A methionine in the target's last helix sits at the middle of this binding site, among leucine, valine and alanine side chains. The target is an NTP transferase domain-containing protein from Actinomycetota, and the binder is a 79-residue minibinder. Every structure and binding outcome described here is computed rather than measured.

Target sequence: MESKAASIIVLSGGTSSRFGADKSQAILGHQQLIHHVLASIPNEFEIIVVGADPLFLGAPYTCVQENPIGGGPVAGISAALEICKSEVAGVIATDMPFALSHMLQLYTAMTSHDDAVMYVDSAGFRQPLAAVYRVDALEQALSKLGDVHGQSMRALISHLQVHEIPMSPEVEKAMIDVDTPHDLVVAMQYLATL

Starting binder sequence: SKNEMILMALKKDIKKLVDRGRRLNMMPIDIYDEFEALVEKHLKGVKDEKERERLTIKADQYFFALLMDYVEEMRARKQ

Predicted structure:
Amino acid sequence: MESKAASIIVLSGGTSSRFGADKSQAILGHQQLIHHVLASIPNEFEIIVVGADPLFLGAPYTCVQENPIGGGPVAGISAALEICKSEVAGVIATDMPFALSHMLQLYTAMTSHDDAVMYVDSAGFRQPLAAVYRVDALEQALSKLGDVHGQSMRALISHLQVHEIPMSPEVEKAMIDVDTPHDLVVAMQYLATL
Amino acid sequence: SKNEMILMALKKDIKKLVDRGRRLNMMPIDIYDEFEALVEKHLKGVKDEKERERLTIKADQYFFALLMDYVEEMRARKQ
Repeated sequence: MESKAASIIVLSGGTSSRFGADKSQAILGHQQLIHHVLASIPNEFEIIVVGADPLFLGAPYTCVQENPIGGGPVAGISAALEICKSEVAGVIATDMPFALSHMLQLYTAMTSHDDAVMYVDSAGFRQPLAAVYRVDALEQALSKLGDVHGQSMRALISHLQVHEIPMSPEVEKAMIDVDTPHDLVVAMQYLATL
Repeated sequence: SKNEMILMALKKDIKKLVDRGRRLNMMPIDIYDEFEALVEKHLKGVKDEKERERLTIKADQYFFALLMDYVEEMRARKQ
């Protein structure tokens, strides 16, 4: 039986709704960014993708569907945890495709007092969908929520002891949020600088 | 048809735009801004909303395929 030291949960929510069904090449460009994210994950991590299969051939991963369907990021995390084999899991949403390398740095910042490690942006908001969590703490928080359908990440993390790390300018620059075709072009441009 | 001739002319100008952007090392966002203006220019006379939407989709598909090639070339040169 193979056991990995850590897992990464990739939340691959409805990309077509983000760009509209009639902009199919923009959706394909976004899939290429998701493949970039997956290719960047070090081999020692267990990879769990929640949502549509990204059809990535560069590394093994397990794909699961959120339950209940359409339940949002909390439901997606819940589905992933049912098969998670590790004690520590990073969570990353695909709408911030360049956050991965900075999220990976958070694994080393976790202490025995922490349930989660997260960045805080310049406006004072936590980034729970680019963060590292203890799996047992997430499971306990989920049990306190009961029904996970439609629950917010704010509600979930309110049950956690969160270690906050202020974003450096470098980290903040990497938190490009891809919601529109214009955002996709900005993201592709950023990718070319790496 | 008239609309297919418009699309062919638009695609020709899209290719010219991306080729020029490649030669001038333009940032992808600047190319995208010119693309949006180019679509508006070519499709302003297409009154049927469904037809204008269809032509826009085809233009977007063509443009993004070319833009992605350019971005990958930029990445390869940086390596």

At the start, binder Met27 and the helix 2 residues Pro28, Ile29 and Tyr32 together cover target His182, Val185 and Gln189. Binder helix 3 follows the same target helix, from Phe64 against target Leu184 to Lys78 against target Thr193, passing the central Met188 on the way.

## Design 1: I29L+Y32F

I29L+Y32F, in helix 2, is predicted to improve binding. Binder Leu29 keeps the isoleucine's contacts, including a backbone hydrogen bond to target Gln189, and adds target Val186. Binder Phe32, lacking the tyrosine hydroxyl, stays on target His182 and Val185 and also reaches Pro181. Broader nonpolar packing is a likely reason, though neither substitution is tested alone. This design becomes the running best.

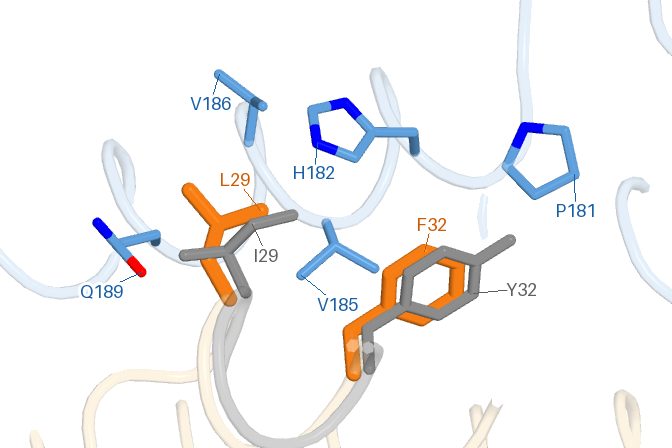
I29L+Y32F beside target Pro181, His182, Val185, Val186 and Gln189, with old side chains gray, new ones orange and target residues blue. Throughout, dashed lines are the polar contacts of just the one model drawn; a bond that most other predictions lack is treated as absent in the text.

## Design 2: F32K+D60N

F32K+D60N is a far poorer predicted binder. In the running best, binder Phe32 covers target Pro181, His182 and Val185, and binder Asp60 rests on target Gln25. The variant cannot be placed reliably, so its contacts are unknown. A charged lysine plausibly suits the ring's largely nonpolar patch badly.

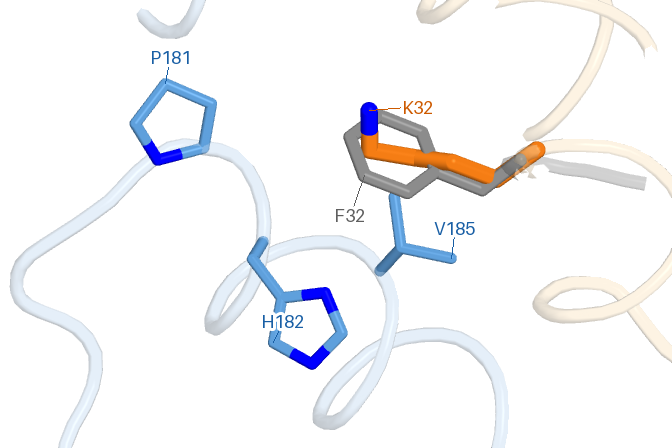
F32K with target Pro181, His182 and Val185.

## Design 3: I57Y+F64R

In helix 3, I57Y+F64R is predicted to impair binding. Binder Phe64 lies against target Pro181, Leu184, Val185 and Met188; arginine gives up Val185 and Met188 and meets Gln25. Binder Ile57 only grazes target Ser24, whereas tyrosine contacts Ile27. Trading a ring for a charge on this hydrophobic surface is the likelier cost.

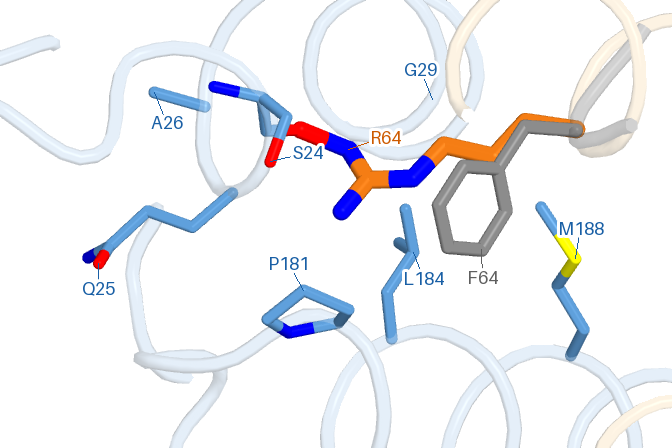
F64R among target Gln25, Pro181, Leu184 and Met188.

## Design 4: M68D+E72M

M68D+E72M gives a far better predicted binder. Binder Met68 touches target Gln32 and Met188. Aspartate keeps Met188, settles against target Leu28 and Gly29, and hydrogen bonds to the backbone of Gly29 and His30. Binder Glu72 hardly reaches target Leu191, while methionine lies on Gly29 and His30.

The binder shifts, and its Asp69 gains a hydrogen bond to target His30. A short carboxylate is a good acceptor for backbone NH groups, so the pair probably anchors helix 3 to this target loop. Both substitutions join I29L+Y32F in the running best.

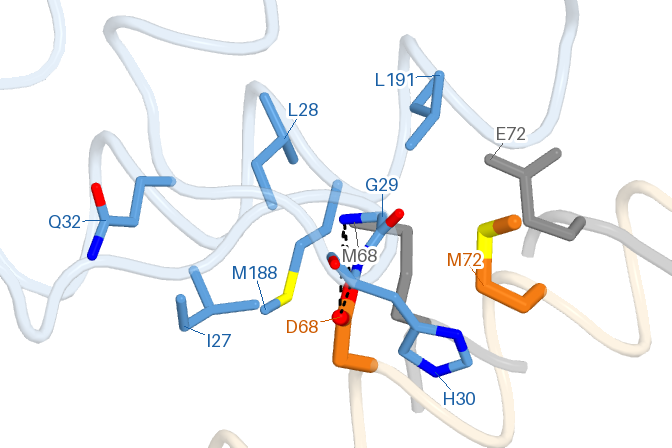
M68D+E72M with target Leu28, Gly29, His30, Gln32, Met188 and Leu191.

## Design 5: F32E+M72S

F32E+M72S is predicted to impair binding severely. No dependable arrangement of the complex emerges. Glutamate puts a charge where binder Phe32 meets target Pro181, His182 and Val185, and serine may be too short to replace binder Met72 on target Gly29 and His30. Either could be responsible.

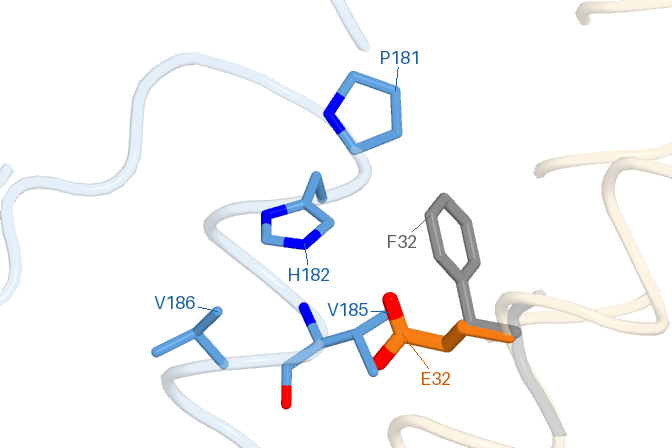
F32E laid onto the earlier design's pose, near target Pro181, His182, Val185 and Val186.

## Design 6: V71W+R75L

With V71W+R75L, the design is a much poorer predicted binder. Binder Val71 touches target Met188, Leu191 and Ala192; tryptophan adds a hydrogen bond to the Met188 backbone but loses Leu191. Binder position 75 also leaves target Leu191, for Ala192. Binder Met74 and Lys78 lose target Ala192 and Thr193 respectively, suggesting that the bulky indole pries the helix ends apart.

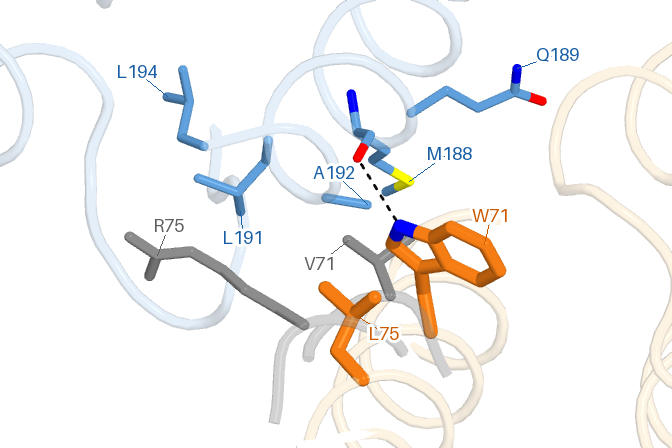
V71W+R75L beside target Met188, Leu191 and Ala192.

## Design 7: I57Y+R75K

I57Y+R75K leaves predicted binding about the same. Binder Ile57 has no consistent partner, and tyrosine only brushes target Phe19 and Gly20. Binder Lys75, long and positive like the arginine, keeps target Leu191 and adds Leu194. Both substitutions appear tolerated, but neither is carried forward.

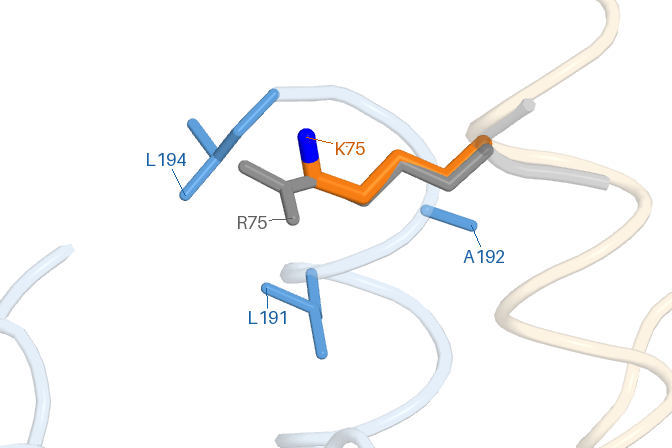
R75K with target Leu191, Ala192 and Leu194.

## Design 8: Q61R+Q79F

Q61R+Q79F is a poorer predicted binder. Binder Gln61 makes no lasting contact, and arginine merely skims target Phe19 and Gly20. At the binder's tip, Phe79 rests on target Leu194, which glutamine scarcely reaches. These contacts do not explain the decline.

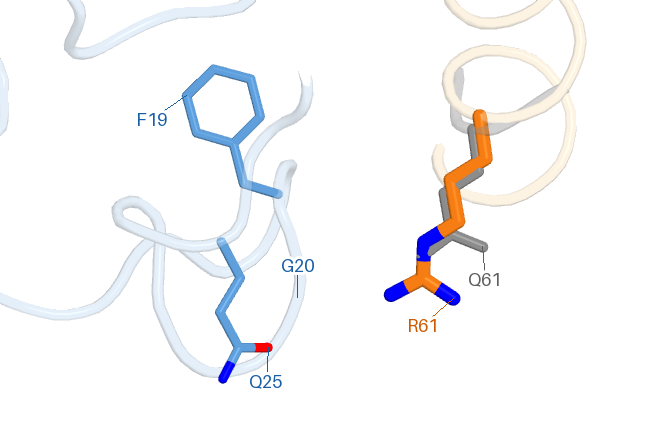
Q61R near target Phe19, Gly20 and Gln25.

## Design 9: F32Y+M72Y

The pair F32Y+M72Y is predicted to impair binding. Restoring binder Tyr32 forfeits target Pro181, and binder Tyr72 holds target His30 but not Gly29. Binder Val71 loses target Ala192, while binder Lys78 exchanges target Thr193 for a hydrogen bond to the Ala192 backbone. Each tyrosine covers less of its patch, which may account for the result.

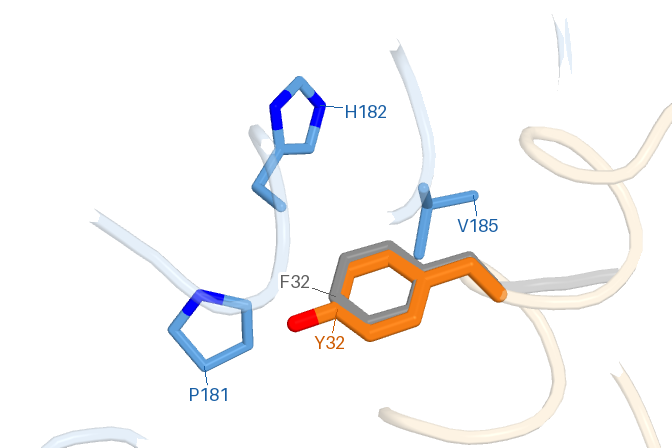
F32Y beside target Pro181, His182 and Val185.

## Design 10: D68V+K78Y

D68V+K78Y makes a far poorer predicted binder. Binder Val68 touches target Gly29, His30 and Met188, but its side chain cannot form the aspartate's hydrogen bonds. Binder Tyr78 loses the lysine's contact with target Thr193, and binder Val71 and Met74 leave target Ala192. A new salt bridge from binder Glu36 to target Arg18 apparently fails to compensate.

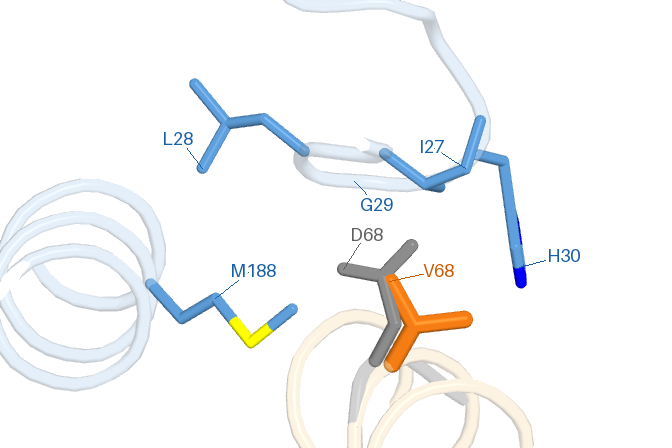
D68V with target Leu28, Gly29, His30 and Met188.

## Design 11: F32V+F64M

F32V+F64M is predicted to impair binding greatly. Binder Val32 loses target Val185, and binder Met64 loses target Val185 and Met188 while picking up Thr180. The binder moves, drawing its Met27 and Pro28 off target Gln189 and its Leu29 off target Val186. New contacts with target Pro181 and Val185 form elsewhere, but the rings seem to help hold the helices in register.

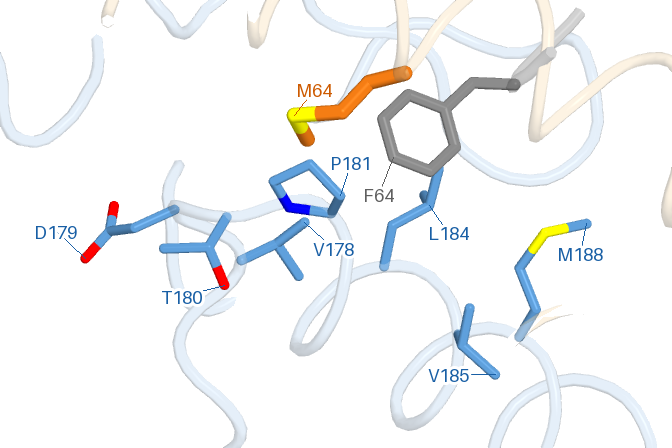
F64M among target Thr180, Pro181, Leu184, Val185 and Met188.

## Design 12: M72I+K78H

M72I+K78H yields a poorer predicted binder. Binder Ile72 retains target Gly29 and His30, and binder His78 retains target Thr193, adding a hydrogen bond to its backbone. The contacts offer no clear cause, though branched isoleucine may fit the loop less well than flexible methionine.

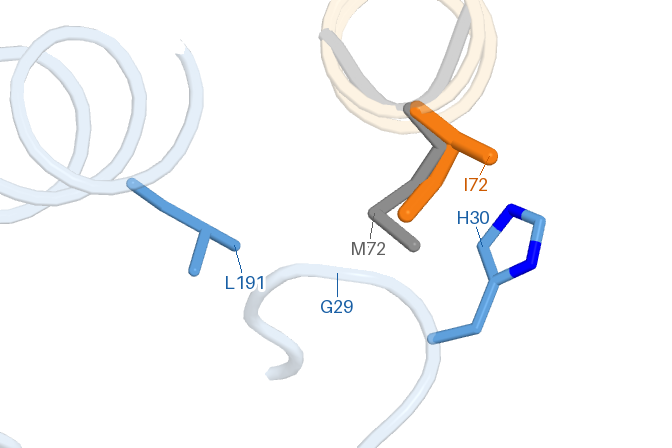
M72I near target Gly29, His30 and Leu191.

## Design 13: P28N+D68Q

Together, P28N+D68Q are predicted to impair binding sharply. The variant's position on the target is too uncertain to assign contacts. It lacks the rigid binder Pro28 that meets target Gln189, and a longer, neutral glutamine may not reproduce the hydrogen bonds from binder Asp68 to target Gly29 and His30.

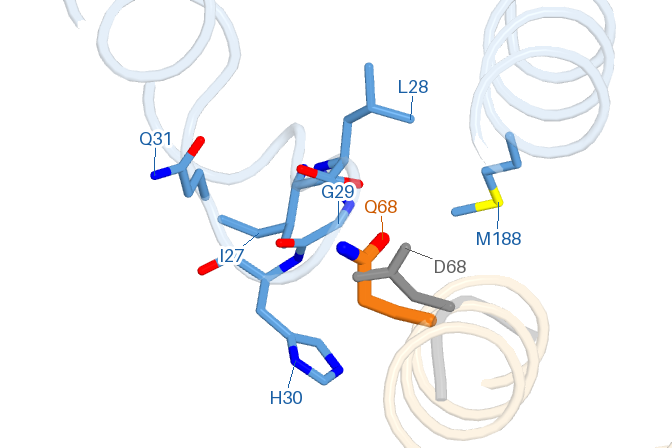
D68Q superimposed on the earlier design's pose, with target Leu28, Gly29, His30 and Met188.

## Design 14: M27Y+F32T

M27Y+F32T is a much poorer predicted binder. Binder Met27 ordinarily lies on target Gln189, and binder Phe32 on target Pro181, His182 and Val185, but the variant has no trustworthy placement. Small, polar threonine is probably a weak stand-in for the ring, although M27Y may contribute too.

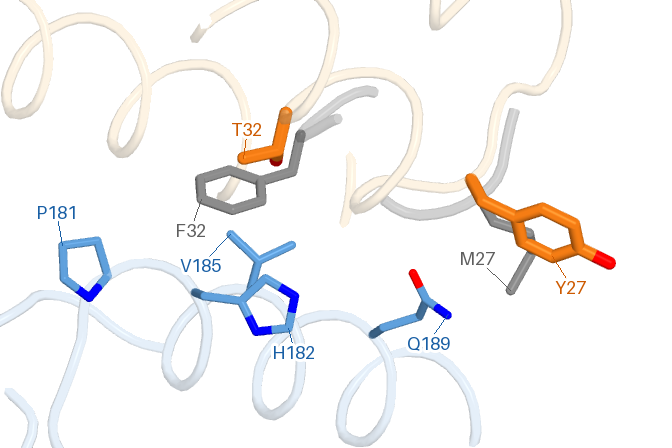
M27Y+F32T with target Pro181, His182, Val185 and Gln189.

## Design 15: D69K+K78S

D69K+K78S is predicted to impair binding. Reversing the charge of binder Asp69 removes its hydrogen bond to target His30, although binder Asp68 gains one to that residue. Binder Ser78 bonds to the target Ala192 backbone instead of resting on Thr193. Either loss could outweigh the new bonds.

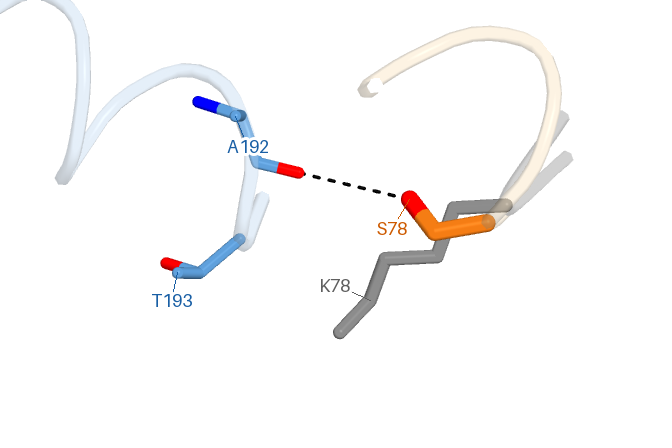
K78S beside target Ala192 and Thr193.

## What the target wants

The overall best is design 4, carrying I29L+Y32F+M68D+E72M. It is a far better predicted binder than the start, and its interface is modelled with confidence.

Final binder sequence: SKNEMILMALKKDIKKLVDRGRRLNMMPLDIFDEFEALVEKHLKGVKDEKERERLTIKADQYFFALLDDYVMEMRARKQ

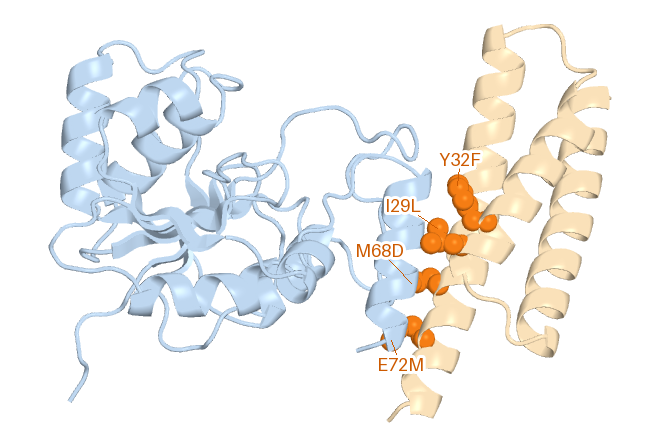
The final complex, with the target pale blue, the binder pale orange and side chains that differ from the start as orange spheres.

Because substitutions come in pairs, preferences at single positions are inferences. Along the target helix from Pro181 to Ala192, the predictions favor a hydrophobic binder face: phenylalanine at 32 and 64, leucine at 29 and a compact valine at 71. Binder Met27, Pro28, Leu67 and Met74 extend that face, while arginine or lysine at 75 and lysine at 78 reach target Leu191 and Thr193.

At the target's Gly29 and His30 loop, the predictions favor binder aspartates at 68 and 69 for hydrogen bonding, with a flexible methionine at 72. They disfavor charged, smaller or hydroxyl-bearing side chains at binder position 32, loss of the ring at 64, extra bulk at 71 and replacement of the short carboxylate at 68.